# Substitutions in a nanobody designed against a bacterial cupredoxin-like domain

A helical tryptophan marks the site studied here on a bacterial EfeO-type cupredoxin-like domain-containing protein. Acidic residues lie beside it, with a hydrophobic strand and a proline-containing loop nearby. All structures and outcomes below are computed, not measured, and real binding may differ.

Target: MIRIRRLTVLLGLLVVLSAGQASASHTGLLFGASSRVVITMSEWKFSPATITLPAGESVDLVLENKGTQSHVFMVYPAPKTPYKLASDWWEYALERTYFQGMGEIIVHRRYDFVVSGTRLAEVAVEPGKTVTLTFTPGKKGRFEIGCHLPTGRGSHYAAGMKGLLIVR

Starting nanobody: QVQLQESGGGLVQAGGSLRLSCAASGISLGGNMIAWYRQTPGKQRERIAIIFGANYKEYVDSVKGRFTISRDDAKNTMYLQMNSLIPEDTAVYYCNLYAPTPIGVEKFWGRGTQVTVSS

Modelled complex:
């Protein structure tokens, strides 16, 4: 008999919030976030390359793709030694996602989705699109930001698409 | 509902060939990372072949030159052509898909198919 209670990607509860857009001043905060931080993606960079988020405070992290190709936003502890294969590095980043063990994260695309942080390993953003993450960073420290999409024998990361997240 | 179904496993003599298939339903394989893994008893699952998008492919050294990963978008099916099989290739073979969903990014696994290479 196959067990029905496998690890599910679906959250146990979908929190349906009546998202009245708070008329936050010029900051445009969502869901009561305390601050808003914007990072843009292009070929081949994150701008700014370093972002700082406050530990214990809800933030809106706005991911804008101003490039011509799809990009992913991944956050993870920097590995001690760079991986030789792009797929091994990508898998490391997925398995070590900063969001692991974090509670609910709201992913704002065309619609709002509530996901467990443990299930949020990379955030894809298509050309010309914006995705916003509303979450409360818990773990303090320094973490690598990367786009590990492969290109032929390389990756966007190898082309320079990397950055730094500081949580303090 | 996303489902992955492997087929084509079985018993083969060393030096022989098999072709594994992974049929997907509920999601398109195109544009997603799809991979073959294998697992021998007592060991961790090992990724052996990967395909992204159109044609980016990687293989571990132990299968390079003998195995070929491919995809048929019209059939929504991934394949693993396995040639020059050796007893060390005996394992359960799994297909794997990493795909975006409306709620995030999700990994999907097939149930596995046994490959046994006799000496």
């Amino acid at each position: 008999m196959i067990r029905i209670r496998r690890l599910t990607v679906l959250l146990g509860l979908l929190v349906v919030l009546s998202a009245g857009q708070a008329s936050a001043s010029h900051t445009g905060l969502l869901f009561g976030a305390s601050s808003r931080v914007v990072i843009t993606m292009s070929e081949w960079k994150f701008s700014p390359a370093t972002i700082t988020l406050p530990a214990g405070e809800s933030v809106d992290l706005v991911l804008e793709n101003k490039g011509t190709q799809s990009h992913v936003f991944m956050v993870y502890p920097a590995p001690k030694t760079p991986y030789k294969l792009a797929s091994d590095w990508w898998e490391y980043a997925l398995e070590r996602t900063y969001f692991q063990g974090m509670g609910e994260i709201i992913v704002h695309r065309r619609y709002d989705f509530v996901v467990s942080g443990t299930r949020l390993a990379e955030v894809a953003v298509e050309p010309g699109k914006t995705v916003t993450l509303t979450f409360t960073p818990g773990k303090k420290g320094r973490f690598e930001i990367g786009c590990h999409l492969p290109t032929g024998r390389g990756s966007h990361y190898a082309a320079g698409m990397k950055g730094l997240l500081i949580v303090r | 509902q996303v489902q992955l179904q492997e087929s084509g496993g079985g018993l083969v003599q060393a030096g022989g060939s098999l072709r594994l298939s992974c049929a997907a339903s509920g999601i398109s394989l195109g544009g997603n990372m799809i991979a073959w893994y294998r697992q021998t008893p007592g060991k961790q699952r090992e990724r052996i072949a990967i395909i992204f998008g159109a044609n980016y492919k990687e293989y571990v050294d132990s299968v390079k030159g003998r195995f070929t990963i491919s995809r048929d978008d019209a059939k929504n099916t991934m394949y693993l052509q396995m040639n020059s099989l050796i007893p060390e290739d005996t394992a359960v073979y799994y297909c794997n898909l990493y795909a975006p969903t409306p709620i995030g990014v999700e990994k999907f696994w097939g149930r596995g198919t046994q490959v046994t290479v006799s000496s």

Numbering is sequential along each chain, not by an antibody scheme. Substitutions are always in the nanobody, and each mutant is made from and compared with the incumbent, the best design so far.

Initially, the nanobody's Met33 and Tyr98 rest on target Trp90. Framework Arg47 forms salt bridges with target Asp88 and Glu91, while CDR2 reaches the target's Pro150 loop and CDR3 its Phe113 strand.

1. The mutant Met33Leu, Tyr98Leu, Ile103Ala, Gly104Asp comes out behind in the prediction and has no reliable pose. It alters both residues covering target Trp90 and shortens the side chain against target Phe113 and Val115, so lost hydrophobic contact is a plausible cause.

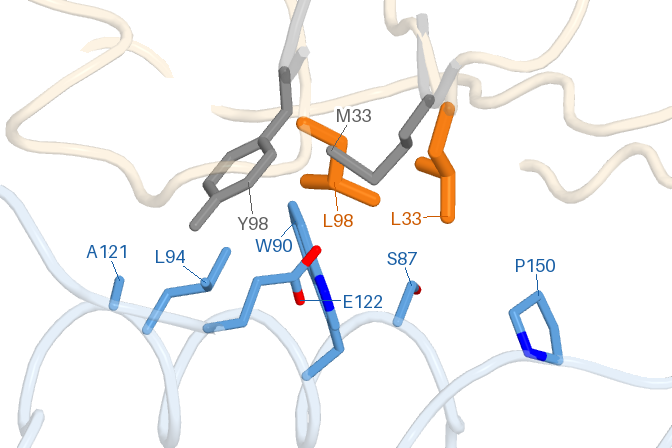
Tyr98Leu and Met33Leu overlaid near target Trp90 and Leu94, with old side chains gray, new ones orange and target residues blue. Only one of the repeated predictions is pictured each time, with dashes for its possible hydrogen bonds; a bond that most other predictions lack is treated as absent in the text.

2. With Met33Phe, Phe52Leu, Tyr56Asn and Ile103Pro, the nanobody is predicted to bind worse. The original residues meet target Trp90, Pro150, Gly152 and the Phe113 strand, respectively. The mutant's placement is uncertain, and no single substitution can be blamed.

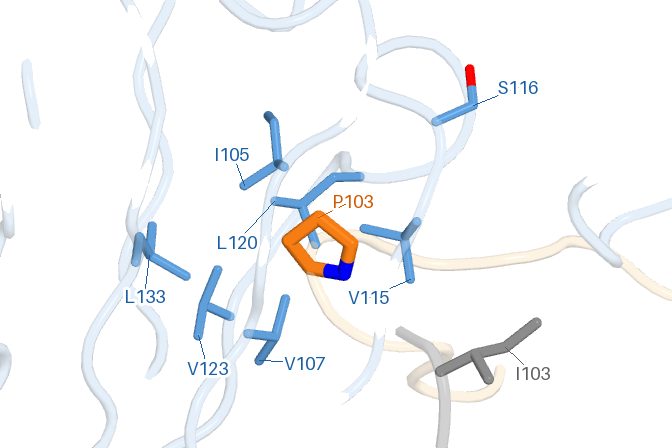
Ile103Pro overlaid near target Val107, Val115 and Leu120.

3. Tyr56Glu with Tyr98Asp falls behind in the prediction, without a dependable pose. Acids replace the rings lying against target Gly152, Trp90 and Leu94. Aspartate at 98 probably suits this greasy, acid-flanked helix poorly.

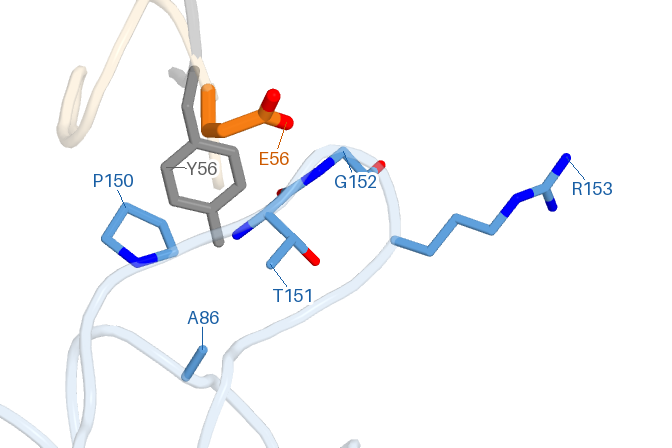
Tyr56Glu near target Pro150, Gly152 and Arg153.

4. Tyr56Arg with Tyr98Asp is also predicted to bind worse and remains unplaced. Either charge beside target Gly152 gives the same result, casting suspicion on the shared Asp98, although it is never tested alone.

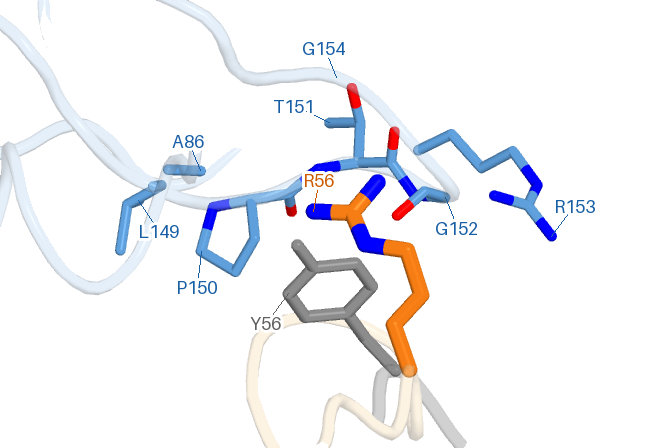
Tyr56Arg overlaid near target Pro150, Gly152 and Arg153.

5. Pro102Glu and Ile103Phe together come out behind in the prediction. Both original residues touch target Phe113, and Ile103 also meets target Val115. No trustworthy pose emerges, so contacts cannot explain the decline.

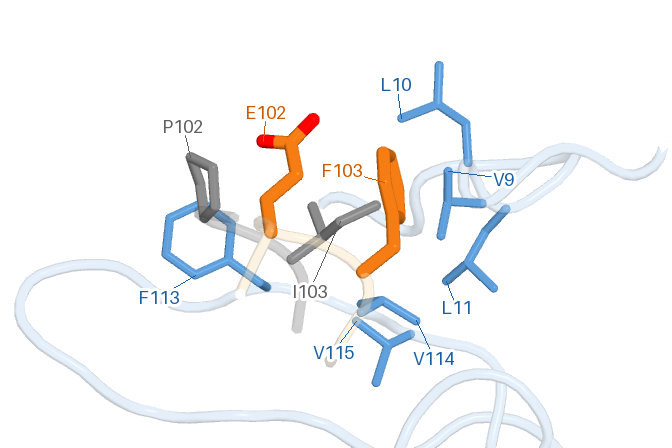
Ile103Phe and Pro102Glu overlaid near target Phe113 and Val115.

6. For Ile50Phe, Tyr56Arg, Glu58Gly and Pro102Ala, predicted binding is worse and the pose unresolved. Glycine cannot reproduce the hydrogen bond from Glu58 to target Ser87, which may matter, but the residues touching target Gly152 and Phe113 change too.

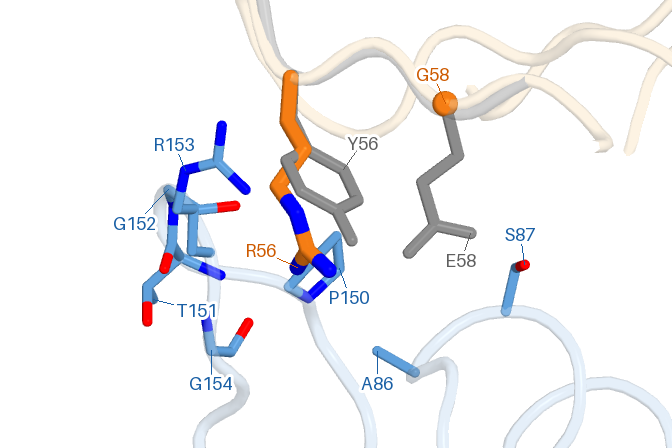
Tyr56Arg and Glu58Gly overlaid near target Ser87 and Gly152.

7. Tyr56Asp plus Val105Leu leaves the nanobody behind in the prediction. The ring against target Gly152 disappears and the side chain against target Glu122 grows. With no clear pose, their effects cannot be separated.

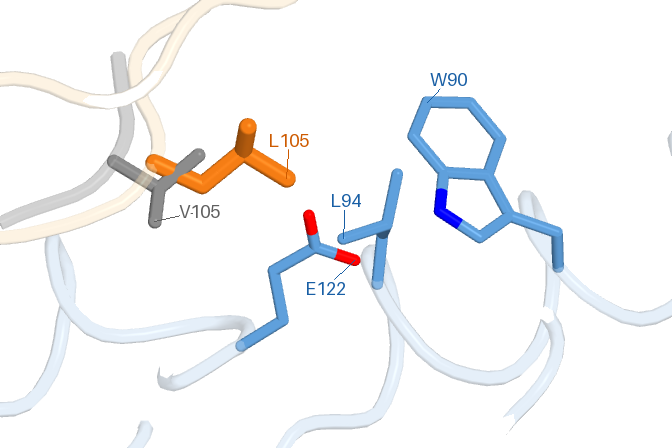
Val105Leu overlaid near target Trp90, Leu94 and Glu122.

8. Pro102Trp with Val105His comes out about level in the prediction, and the starting design remains the incumbent. In a shifted pose, Trp102 keeps the contact with target Phe113, while His105 meets target Ala121 instead of Glu122. The larger rings appear to be accommodated without benefit.

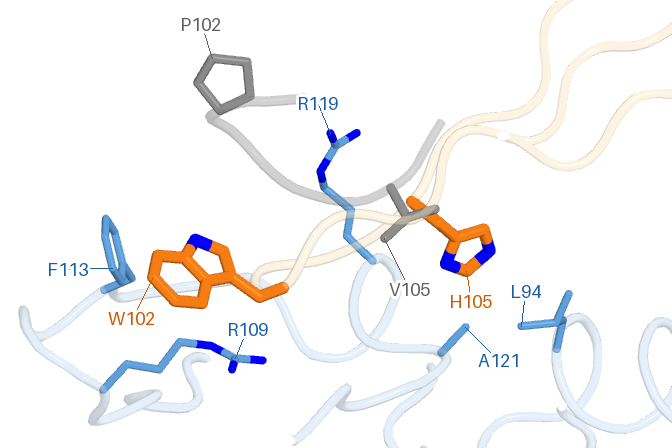
Pro102Trp and Val105His near target Phe113 and Ala121, with the old binder laid onto the new pose.

9. The mutant Tyr98Phe, Ile103Tyr is predicted to bind worse and lacks a settled pose. It keeps a ring where Tyr98 meets target Trp90, but brings a hydroxyl to the position facing target Phe113 and Val115. That polar group may be costly there.

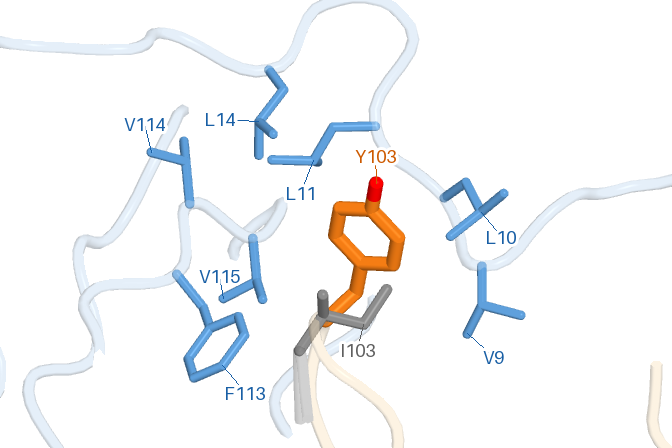
Ile103Tyr overlaid near target Phe113 and Val115.

10. Phe52Val, Glu58Leu, Ile103Leu and Gly104Asn jointly come out behind in the prediction. Valine offers less surface to target Pro150, and leucine at 58 has no side-chain group to hydrogen-bond with target Ser87. Either could contribute, but the pose is too uncertain to tell.

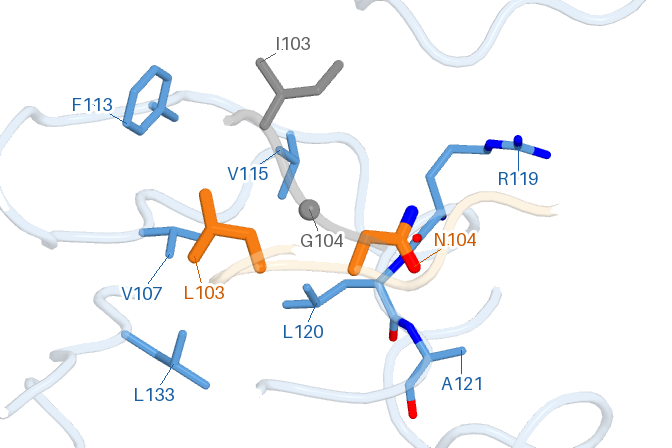
Ile103Leu and Gly104Asn overlaid near target Val115, Arg119 and Leu120.

11. Phe52Trp with Ile103Phe is predicted to bind far better and becomes the incumbent. The larger indole of Trp52 keeps target Pro150 and also reaches Ser87 and Trp90, linking loop and helix. Phe103 trades target Phe113 for Arg119 and Leu120, retains Val115, and forms backbone hydrogen bonds with target Ala121 and Glu122. Elsewhere, nanobody Val105 moves from target Glu122 to Trp90, and Tyr37 loses its hydrogen bond to target Glu91. Ile103Phe also appears in mutant 5, so its value seems to depend on the accompanying residues.

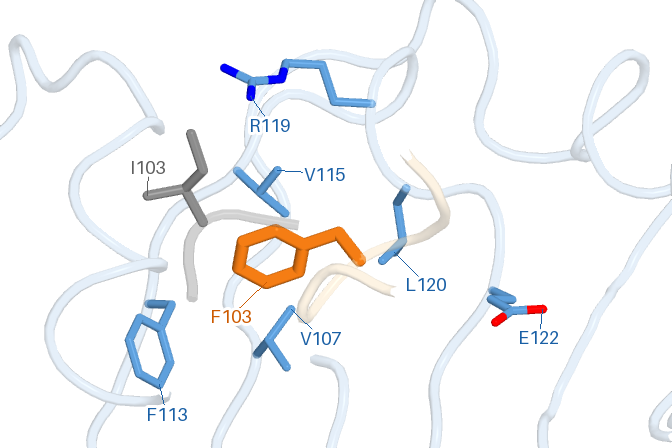
Ile103Phe near target Val115, Arg119 and Leu120, with the old binder laid onto the new pose.

12. Ile50Trp, Tyr56Asn, Pro102Gly and Phe103Tyr leave predicted binding about unchanged and are not kept. In a different pose, Trp50 spans target Ser87, Trp90 and Pro150, and Asn56 hydrogen-bonds to the Pro150 backbone. Gly102 and Tyr103 only graze the target, giving up backbone bonds to its Arg109, Ala121 and Glu122. Gains in CDR2 may offset losses in CDR3.

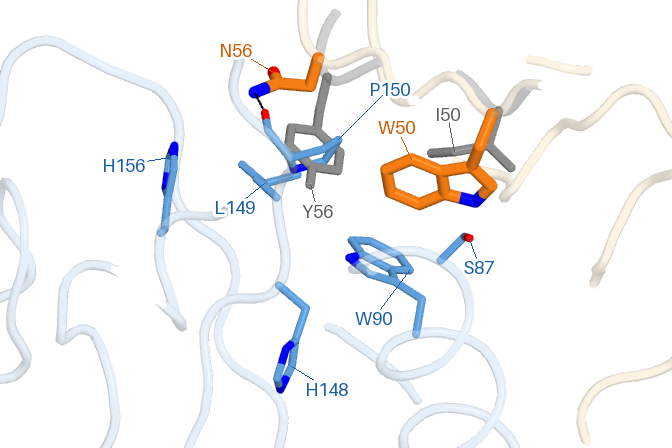
Tyr56Asn and Ile50Trp near target Trp90 and Pro150, with the old binder laid onto the new pose.

13. Ser28Thr, Lys57Pro, Pro102Glu and Gly104Asn come out ahead in the prediction, and all are carried forward. Glu102 forms a salt bridge with target Arg109, replacing a backbone hydrogen bond. Where glycine made only slight contact, Asn104 lies against target Arg119 and Ala121 and hydrogen-bonds to the Arg119 backbone. Thr28 and Pro57 make no persistent contact. Nanobody Tyr37 regains target Glu91, and Trp52 adds a hydrogen bond to the backbone of target Gly154. The new polar pairings plausibly help, though apparently only in context, since Glu102 and Asn104 also occur in mutants 5 and 10, respectively.

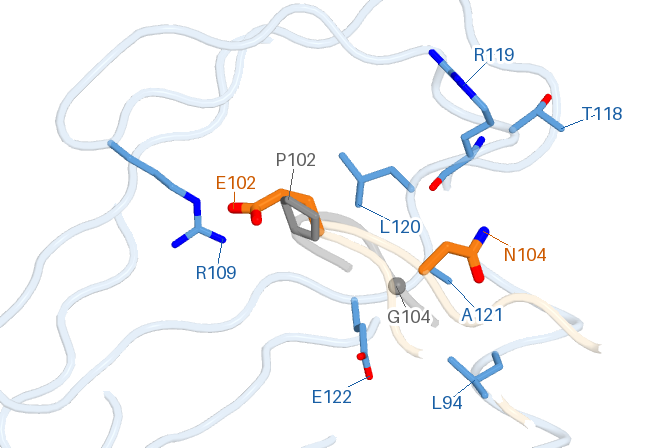
Gly104Asn and Pro102Glu near target Arg109, Arg119 and Ala121.

14. With Trp52Arg, Glu58Trp, Tyr98Ile and Phe103Lys, the prediction falls far behind and gives no credible pose. Charges replace the rings against target Trp90 and the Val115 patch, and the side chains bonding to target Ser87 and Glu91 are removed. Several anchors probably fail together.

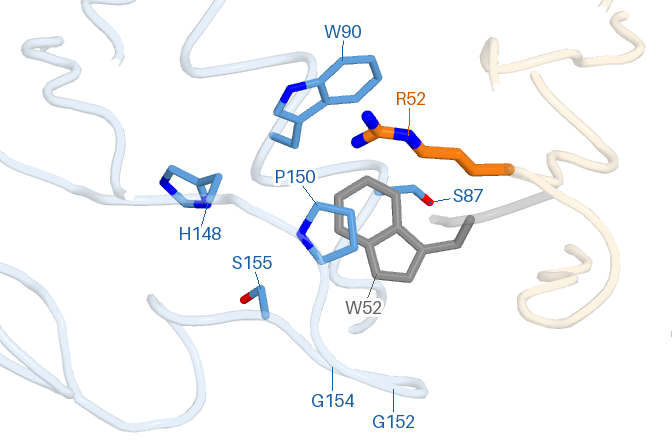
Trp52Arg overlaid near target Ser87, Trp90 and Pro150.

15. Gly53Tyr, Tyr59Asn, Phe103Leu and Lys107Asn give much worse predicted binding and no firm placement. Asparagine cannot keep the salt bridges from nanobody Lys107 to target Glu91 and Glu95, and leucine may underfill the patch around target Val115. Tyr53 also adds bulk close to target Pro150.

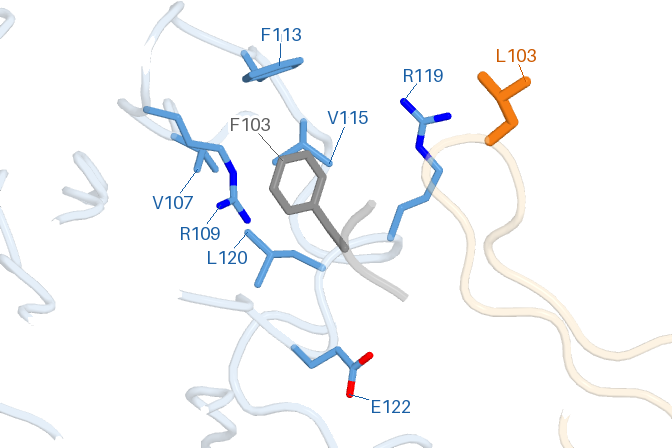
Phe103Leu overlaid near target Val107, Phe113, Val115 and Leu120.

16. Tyr56Gly with Pro100Val roughly ties in the prediction and is not adopted. Gly56 gives up target Gly152 and Arg153, Trp52 loses its bond to target Gly154, and Val100 merely brushes target Leu7. The ring at 56 therefore seems dispensable in this background.

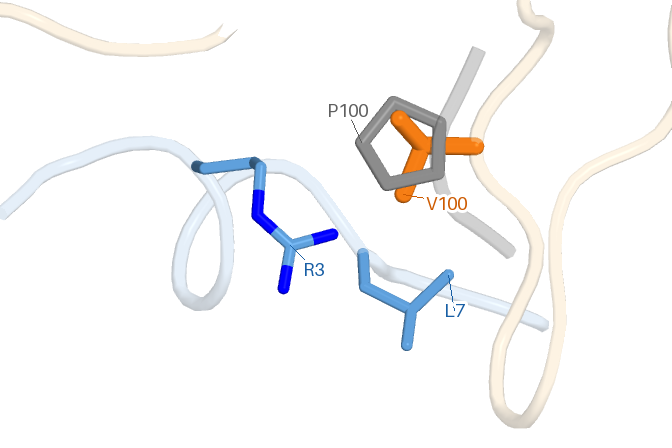
Pro100Val near target Arg3 and Leu7.

17. The mutant Ile50Pro, Tyr56His, Glu58Phe, Tyr59His is predicted to bind far worse, with no convincing pose. Ile50 rests on target Ser87 in the incumbent, and Glu58 hydrogen-bonds to that serine's side chain and backbone. Phenylalanine cannot supply those bonds, and proline may distort the nanobody strand.

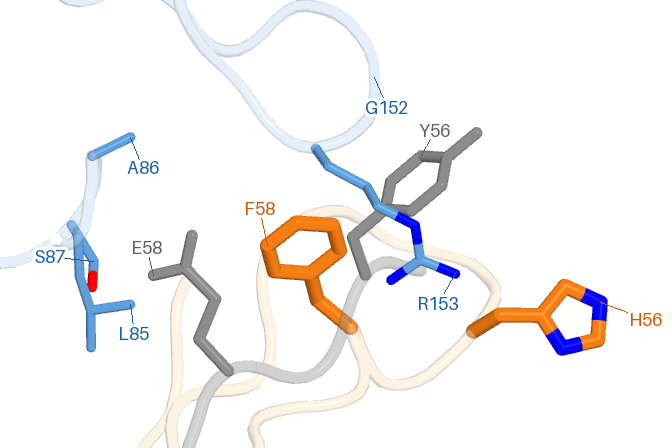
Glu58Phe and Tyr56His overlaid near target Leu85, Ser87 and Arg153.

18. Trp52Met with Tyr98Phe makes little difference to the prediction, so the incumbent stays. Met52 still covers target Ser87, Trp90 and Pro150, without the Gly154 hydrogen bond. Phe98 keeps target Trp90 but loses Glu91. Hydrophobic coverage appears to matter more here than those bonds.

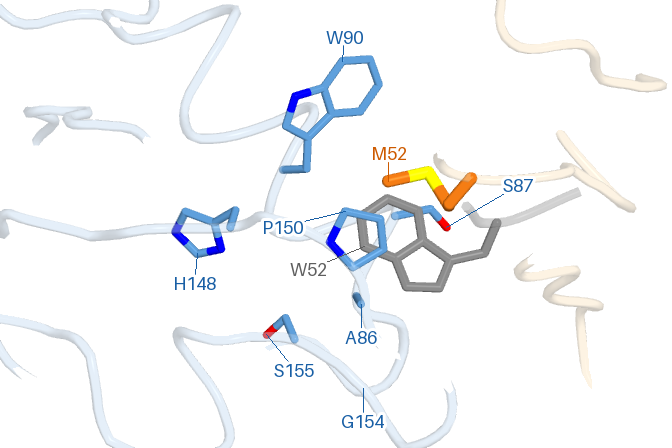
Trp52Met near target Ser87, Trp90 and Pro150.

The best design is mutant 13, which carries Ser28Thr, Phe52Trp, Lys57Pro, Pro102Glu, Ile103Phe and Gly104Asn. It is predicted to bind far better than the start, with moderate confidence in the interface.

Final nanobody: QVQLQESGGGLVQAGGSLRLSCAASGITLGGNMIAWYRQTPGKQRERIAIIWGANYPEYVDSVKGRFTISRDDAKNTMYLQMNSLIPEDTAVYYCNLYAPTEFNVEKFWGRGTQVTVSS

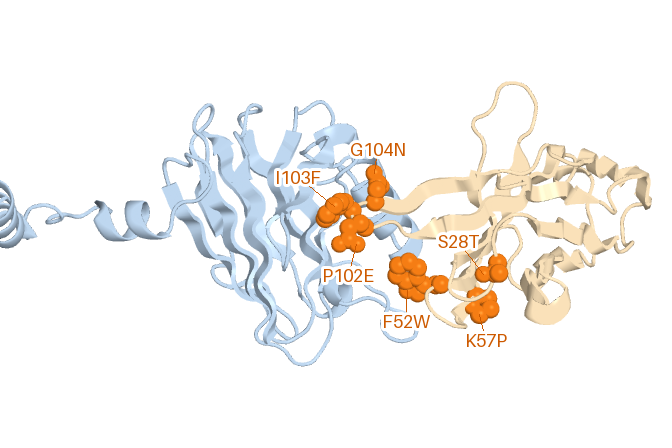
The final complex, with the target pale blue, the nanobody pale orange and side chains that differ from the start as orange spheres.

The predictions favor a nanobody that covers target Trp90 with Met33, Val105, an aromatic ring at 98 and a long hydrophobic side chain at 52, either tryptophan or methionine, that also reaches target Pro150. They favor phenylalanine at 103 against target Val107, Phe113, Val115 and Leu120, with its backbone bonded to Ala121 and Glu122.

Complementary polar groups surround these contacts in the model. Nanobody Arg47 and Lys107 meet the helix's acids, Glu58 bonds to target Ser87, Glu102 pairs with target Arg109, and Asn104 bonds to the backbone of target Arg119. Position 56 appears more forgiving.

The predictions disfavor mutants with nonaromatic residues at 98, small or charged residues at 52 or 103, or loss of Glu58 or Lys107. Every mutant combines substitutions, so these preferences are inferences that may depend on the rest of the sequence.